# Tuning a minibinder against an Ignavibacteria DUF4367 protein

Target, a DUF4367 domain-containing protein from Ignavibacteria (possibly just one domain): MKKLFLIFCIAAALLPGCSNNTDYLPEDFFGLKLTKTMSDDDASRFVNKLHFKTVTSQNNKIGYYEGEPGSAIIYLTIYDDEESAASEAGRMIEKISPGKTLFTDSEFIKINDKTVYQCFGMGKSHFVFTKDSVLFWISVDTYFAKRFLADYLDYLS

Starting 68-residue minibinder: MTLEELKRRFSSPQERAKFLLEELSRQRVEAGEPDSQEGEIFFLHGMIAFFFSDDDDEFLEDLIEQLQ

Folding the sequences together gives this model.
């Protein structure tokens, strides 16, 4: 009776699966609409052959949000484990910090009890943090940026 | 322009990346890329890719190559 079940389990093991079922890029969020998405394939066309060579994950996703409040961009990379995501976040934050001329007023802040690296540049607030095995870079128009992030962190939880 | 010239002109890797990406973004607009959203995404994308990279000079050399 369960021979078909065994075949199903084998087939499921062969699927190129994301073990993370969270929808990181909801179609509507915070009064904004997801107007454009990019994956690794689209990103290489966008930056030509500039692969994210230092990103070991094939799961880069980018969402652009636009609406009446303004705009936001959610970048994320899914790593193999939480330690990898945390290590890459630390390296990225150290790399941002020496370049004060482009990104300013960097600090760690707390939003919804989560510690987040914040900086400002190009008219936006930028947030860097990890959750599980995922590294996030979120850029949001500064005047609503903290509210956007607070709602997004609630959505992820 | 060479990586050595960039290093003399700009004191930080971020500024070098910013300069090259601004130049590439301008070339894309001049080449008839009509989507303004894609142009803004291109520049921010490139800066974030720079921060994800583990070899600044290699990343910058790729950008220099694309400008030619």
């Amino acid at each position: 009776m369960k021979k078909l079940f065994l075949i199903f389990c084998i087939a499921a093991a062969l699927l190129p699966g994301c073990s993370n079922n969270t929808d990181y890029l909801p179609e509507d969020f915070f009064g904004l609409k997801l107007t454009k998405t990019m994956s690794d394939d689209d990103a290489s066309r966008f930056v030509n052959k500039l692969h994210f060579k230092t990103v070991t994950s094939q799961n880069n996703k980018i969402g652009y949000y636009e609406g009446e409040p303004g705009s936001a961009i959610i970048y994320l990379t899914i790593y193999d484990d939480e330690e990898s995501a945390a290590s890459e976040a630390g390296r990225m934050i150290e790399k941002i910090s020496p370049g004060k001329t482009l990104f300013t007023d960097s600090e760690f802040i707390k939003i919804n009890d989560k510690t987040v690296y914040q900086c400002f540049g190009m008219g936006k607030s930028h947030f860097v943090f990890t959750k599980d095995s995922v590294l996030f870079w979120i850029s949001v128009d500064t005047y609503f940026a903290k509210r956007f992030l607070a709602d997004y962190l609630d959505y992820l939880s | 322009m060479t990586l050595e010239e960039l290093k003399r002109r700009f004191s930080s890797p971020q500024e070098r990346a910013k300069f090259l990406l601004e130049e590439l973004s301008r070339q894309r607009v001049e080449a008839g890329e009509p989507d303004s959203q894609e142009g803004e995404i291109f520049f921010l994308h490139g800066m974030i890719a720079f921060f994800f990279s583990d070899d600044d000079d290699e990343f910058l050399e790729d950008l220099i190559e694309q400008l030619q």

The site centers on target strands bearing I62, Y64, I73, Y75 and W137, with binder helix 3 lying across them. Target F46, L50 and K53 line one flank, while target R91, M92, K95 and the loop around L102 line another.

All structures and mutational effects here are inferred from prediction, not measured. Mutations are always in the binder, and each variant is compared with the parent, the best design up to that point.

## Helix 3 and the neighboring helix 4

F51->L gives a poorer predicted binder. The phenylalanine sits among target M92, K95, I96, F103 and W137. Leucine keeps most of these but loses M92, and binder S53 gives up a side-chain hydrogen bond to target K95. The smaller residue may fill the pocket less well in this particular parent.

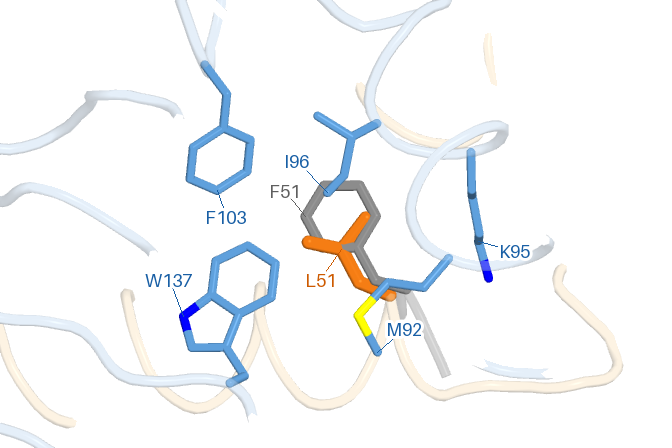
F51->L among target M92, K95, I96, F103 and W137, with the old side chain gray, the new one orange and target residues blue. Here and below, any dashes link polar atoms that lie close in one sampled model; some don't hold up in repeat predictions, and the text doesn't count them.

Q66->M is predicted to be tolerated, with no real change. In helix 4, glutamine only grazes target K49 and L50, whereas methionine rests against L50. Binder F52 meanwhile loses target T77. The added hydrophobic contact brings no net benefit, and the parent stays.

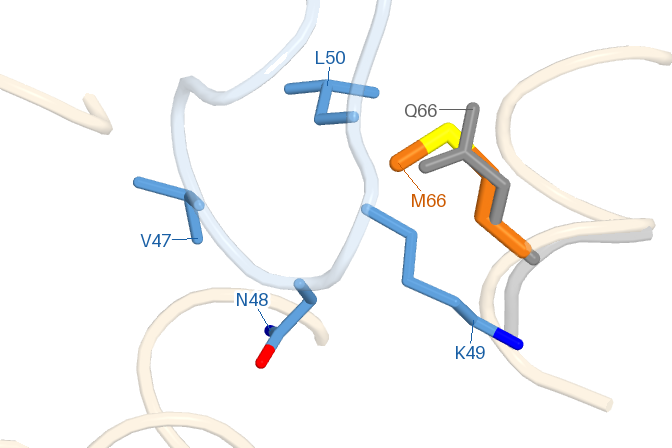
Q66->M beside target V47, N48, K49 and L50.

With L44->Y/F51->M/S53->N/D62->E, predicted affinity decreases. Y44 trades target M122 for K124, M51 loses target M92, and N53 keeps only a backbone hydrogen bond to target K95. E62 lies against target L50 instead of forming the aspartate's salt bridge with target K53. Any of these could contribute.

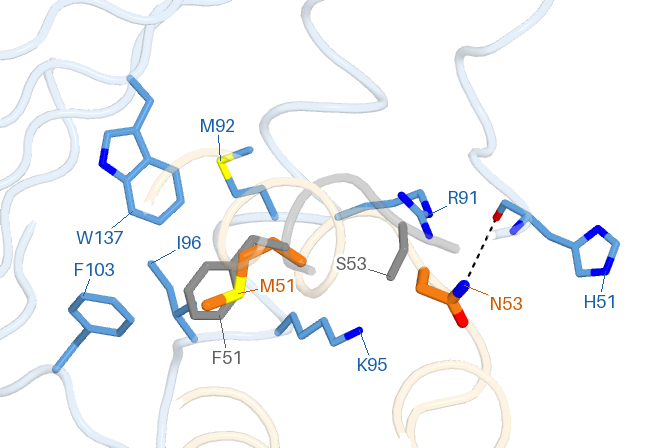
F51->M and S53->N near target R91, M92, K95 and W137.

L44->M alone is predicted to be damaging. Leucine touches target I73 and M122, but methionine holds only I73. The salt bridge from binder D62 to target K53 also goes, and binder E40 comes close to the like-charged target E66. Leucine's compact, branched shape probably seats the helix better against the sheet.

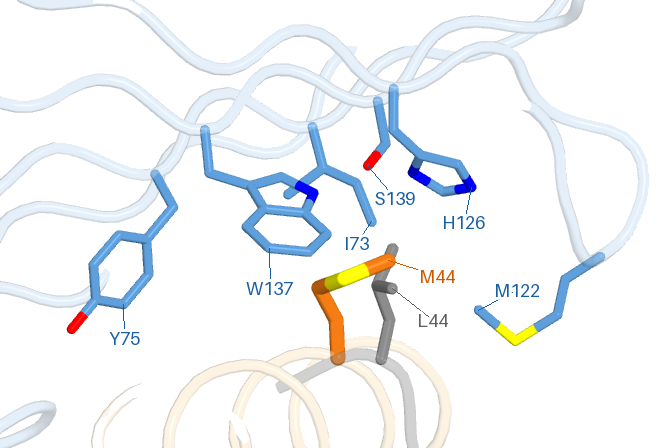
L44->M with target I73, Y75, M122 and W137.

Predicted affinity decreases for F51->L/F59->M. Here L51 keeps the phenylalanine's partners and adds a backbone hydrogen bond to target K95. In helix 4, M59 settles against target L50 and H51, where F59 only brushed L50. Although binder F52 loses target T77, the contacts do not really explain the decline.

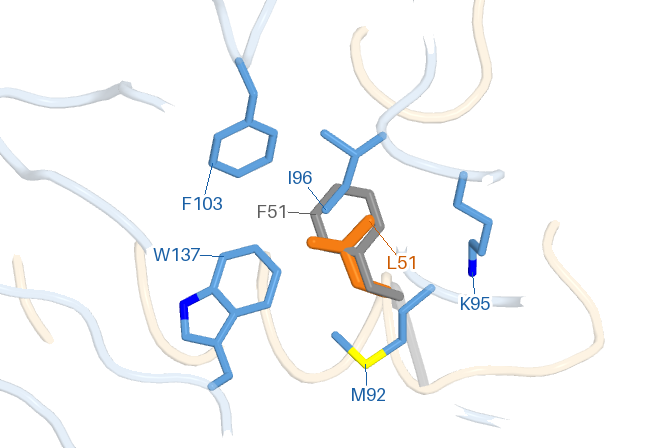
F51->L surrounded by target M92, K95, I96, F103 and W137.

K18->S/F51->T is a poorer predicted binder. In helix 2, S18 still touches target L102, as lysine did. The short, polar T51 retains only target M92, leaving K95, I96, F103 and W137. An underfilled pocket is a plausible cause, though the serine's effect cannot be separated out.

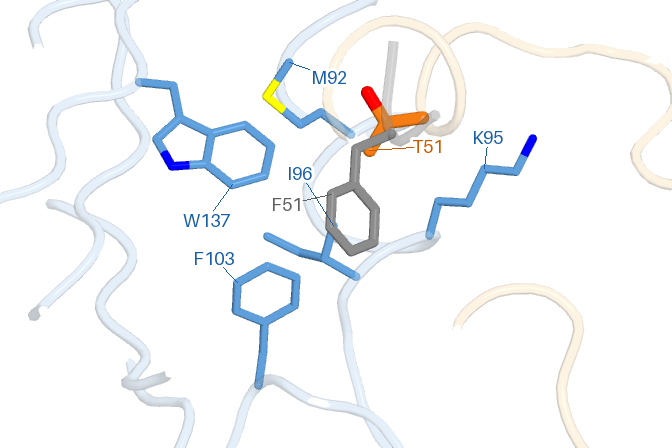
F51->T with target M92, K95, I96, F103 and W137.

F52->M is predicted to be advantageous and becomes the parent. At the end of helix 3, methionine keeps target V55 and M92 and the backbone hydrogen bond to target R91, while exchanging target T77 and L135 for T54. Farther back, binder E38 gains a salt bridge to target K36 and binder E40 meets target Y64, although the D62 salt bridge is lost. A flexible, unbranched chain may let the whole helix settle more comfortably than a rigid ring does.

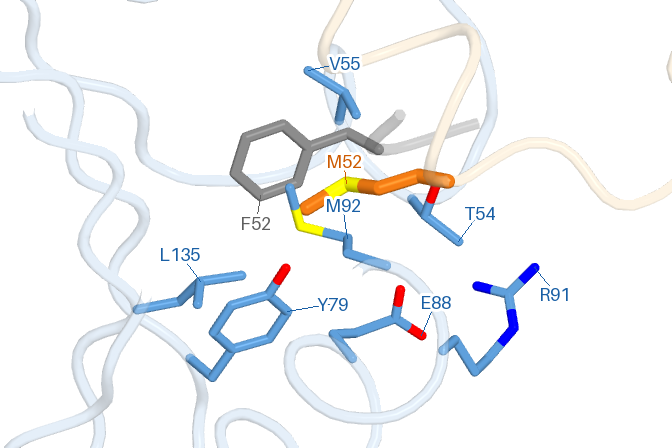
F52->M among target T54, V55, R91, M92 and L135.

A49->I decreases predicted affinity. Both residues touch target F52, so the extra bulk finds no new partner. Elsewhere, binder Q37 loses a hydrogen bond to target T35, binder E40 leaves target Y64, and binder L44 leaves target W137. The β-branched side chain may be nudging the helix off the sheet.

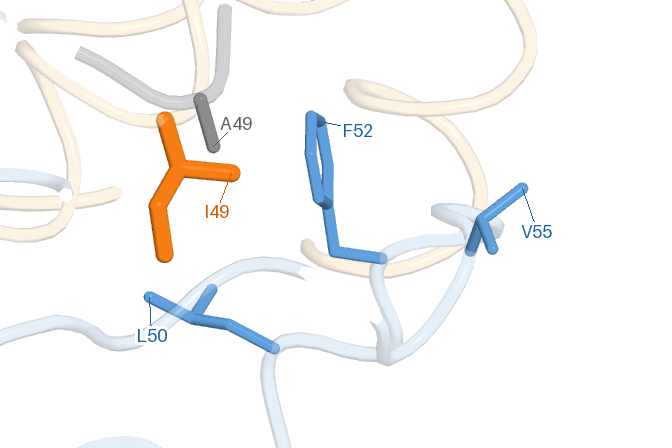
A49->I facing target L50, F52 and V55.

I41->V/M52->V is a much poorer predicted binder. V41 keeps target M38 and Y64 but no longer reaches K36 or I62. V52 loses target T54 and the backbone hydrogen bond to target R91. Shortening side chains at both ends of helix 3 likely loosens its fit, and valine is also a weak helix former.

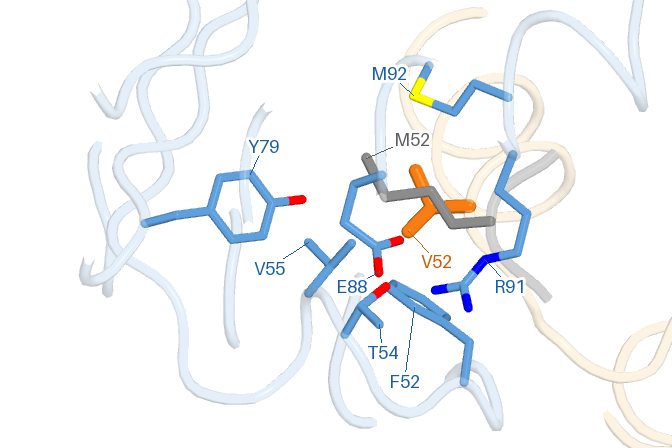
M52->V near target T54, V55, R91 and M92.

## The loop before helix 3 and the face against the sheet

Predicted affinity increases with P34->M/F51->L, and both mutations carry forward. The loop proline has no consistent partner, whereas methionine reaches target F46, a natural match for a hydrophobic chain. L51 adds target M92, which F51 does not touch in this parent. Since F51->L alone is unfavorable in the starting design, the gain may come from M34, from the M52 now next door, or from both.

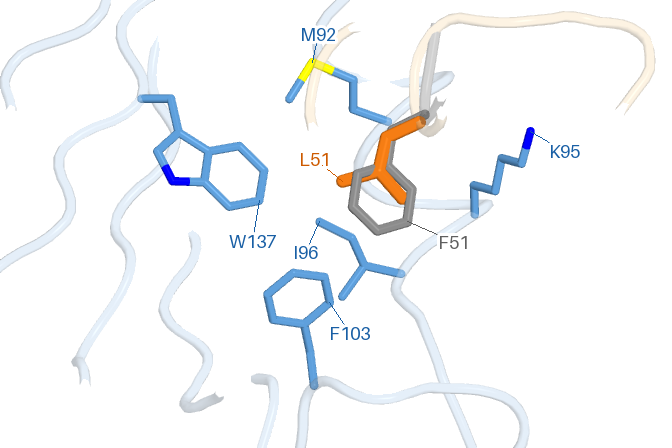
F51->L in the M52 background, with target M92, K95, I96, F103 and W137.

I41->M/H45->M/S53->T/Q66->N is a better predicted binder and takes over as parent. M41 keeps target K36, M38, I62 and Y64 and extends to T37 and G63. M45 gives up histidine's hydrogen bond to target Y75 and its contact with target F52, but lies against target M38, A43, I62 and Y75. T53 keeps only the backbone bond to target K95, and N66 draws back from target L50. Broader nonpolar coverage by the methionines is the likeliest explanation, though neither is tested alone.

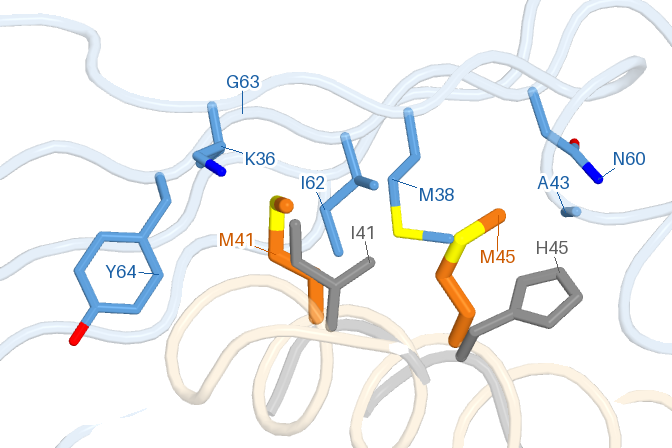
H45->M and I41->M against target K36, M38, A43, I62 and Y64.

## Helix 2 and the surface around target K95

L21->A/L51->N is predicted to be tolerated, about level with the parent, which is retained. Position 21 has no lasting target contact either way. N51 keeps target I96 but loses M92, K95 and W137, while binder S12 gains a hydrogen bond to target T101 and binder Q14 meets target F103. These gains may compensate, so a large hydrophobe at 51 does not seem essential here.

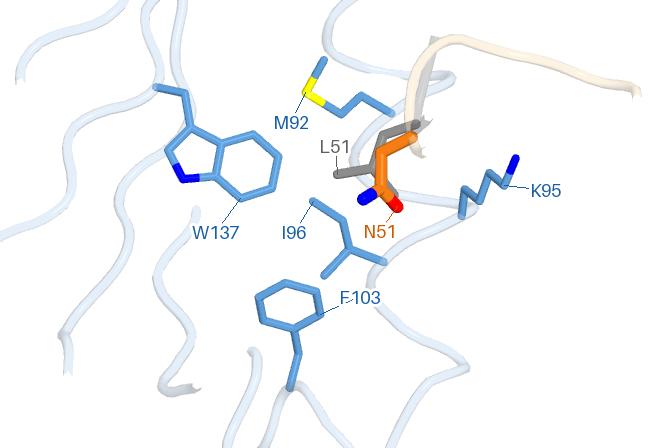
L51->N with target M92, K95, I96, F103 and W137.

K18->L/I48->R/L51->D/T53->V is predicted to be severely damaging. R48 hydrogen-bonds to target Y79 but abandons target W137, and D51 sits near the negative target E88. L18 loses target M122, V53 loses the backbone bond to target K95, and binder Q14 loses its bonds to the backbone of target K95 and L102. Putting charges into a largely nonpolar patch is probably costly, since they must shed water.

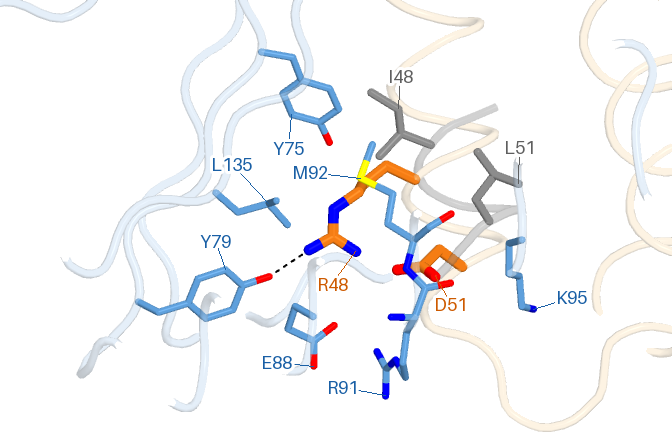
I48->R and L51->D among target Y75, Y79, E88, M92 and K95.

Predicted affinity decreases sharply with K18->V/M41->H/F50->D/M52->L, and the binder shifts position. H41 trades methionine's broad footprint for just target Y64 and I73, and V18 loses target M122. D50 and L52 preserve their backbone bonds to target K95 and R91, respectively. Binder Q14 again loses its bonds to the target backbone, and binder M34 leaves target F46. With the whole pose moving, no single mutation can be blamed.

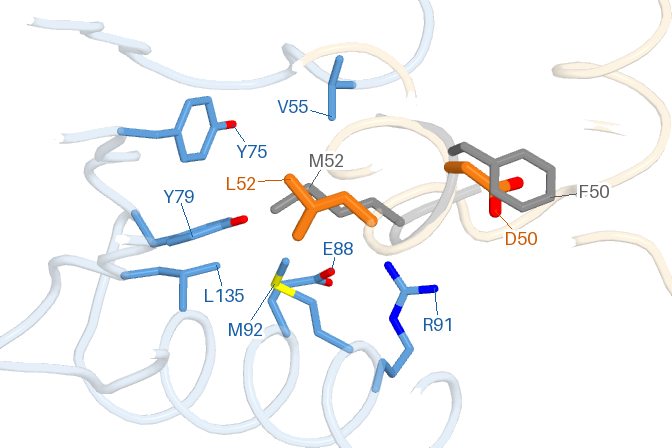
M52->L and F50->D near target V55, E88, R91 and M92.

## The flanks at target F46 and K100

S12->M/M34->S/E38->F/G46->W yields a far poorer predicted binder. M12 touches target P98 and K100 but cannot make serine's hydrogen bond to the K100 backbone. S34 loses target F46, and F38 merely skims target K36. W46 reaches target F46 and L50, yet binder F42 loses that same F46, suggesting that a large ring in place of glycine crowds its neighbors.

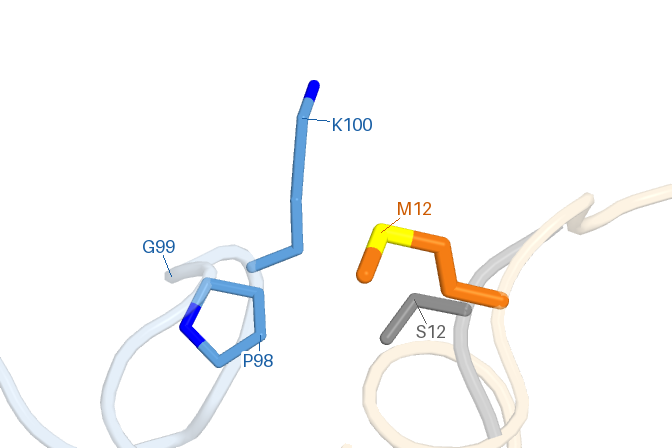
S12->M beside target P98, G99 and K100, with the old binder laid onto the new pose.

L24->F leaves predicted affinity essentially unchanged and is not kept. The helix 2 leucine has no persistent partner, while phenylalanine reaches target F46 and V47. Binder M34 and F42 already cover target F46, so further contact there may add little.

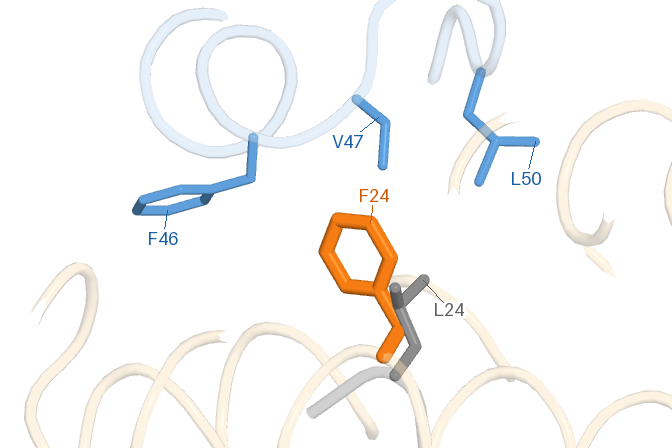
L24->F next to target F46, V47 and L50.

Q14->R/R28->L/F43->Y/F50->V is predicted to be strongly damaging. Glutamine 14 hydrogen-bonds to target T101 and the backbone of target K95 and L102, whereas arginine bonds only to the target K100 backbone. V50 loses the backbone bond to target K95. Y43 keeps target M122, and position 28 remains marginal to the interface. Disruption of the polar network around target K95 is a reasonable suspect.

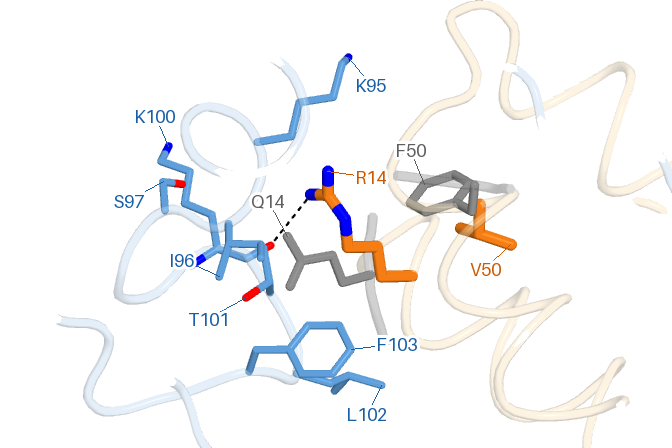
Q14->R and F50->V with target K95, K100, T101 and L102.

## The middle of helix 3

For L21->M/L44->F/M45->Y/D62->S, predicted affinity decreases. F44 leaves target I62 and W137 for K124, H126 and S139, keeping I73. Y45 gains a hydrogen bond to target D40 but loses target M38. S62 forfeits the salt bridge to target K53, and M21 finds no steady partner. The rings may fit the sheet less well than the aliphatic chains, though the lost charge pair could also matter.

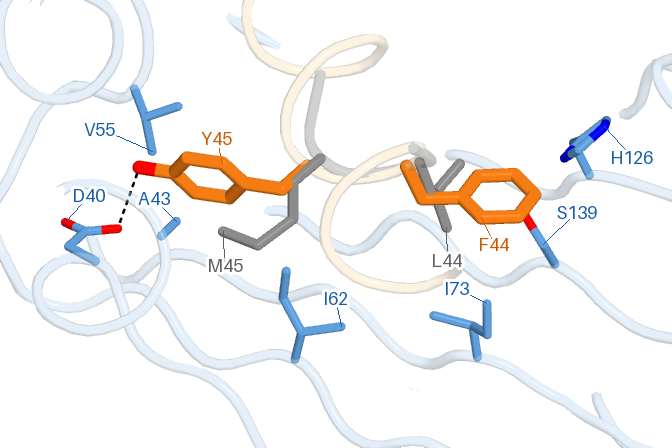
M45->Y and L44->F near target D40, A43, I62, I73 and H126.

## What the predictions favor

The best design carries P34->M/I41->M/H45->M/F51->L/F52->M/S53->T/Q66->N. It has a confidently modelled interface and is a far better predicted binder than the start.

Final sequence: MTLEELKRRFSSPQERAKFLLEELSRQRVEAGEMDSQEGEMFFLMGMIAFLMTDDDDEFLEDLIENLQ

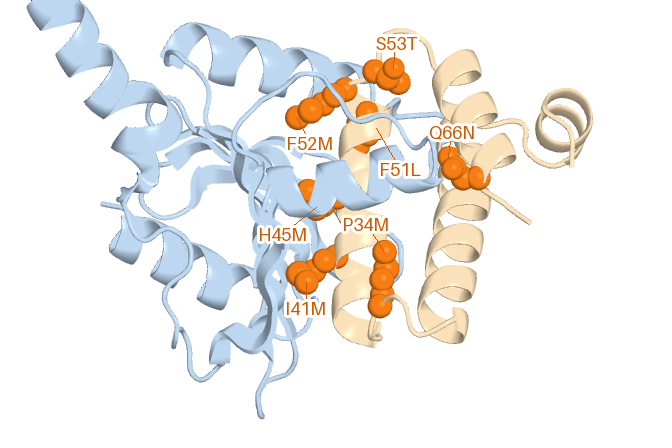
The final complex, with the target pale blue, the binder pale orange and side chains that differ from the start as orange spheres.

The predictions favor aliphatic side chains along binder helix 3. Methionines at 41 and 45 cover target M38 and I62, while binder L44 and I48 lie against target W137. Every variant replacing L44 fares worse. Methionine at 52, beside target M92, is the one gain isolated by a single mutation. Position 51 depends on context: phenylalanine is preferred at the start, leucine serves later, and asparagine is tolerated alongside L21->A.

Around that core, the favored design covers target F46 with binder M34 and F42. It uses binder S12 and Q14 to hydrogen-bond to the target's K95 to L102 stretch, and the backbone of binder 50, 52 and 53 to engage target K95 and R91. Binder aspartates 35, 54, 56 and 62 pair with target K36, R91, K95 and K53, respectively.

The predictions argue against isoleucine at binder position 49 and, less directly because these mutations come in groups, against charges at 48 and 51, valines at 41 and 52, and large rings at 44 to 46. Extra hydrophobic contact at the rim, from binder position 24 or 66, brings no predicted gain.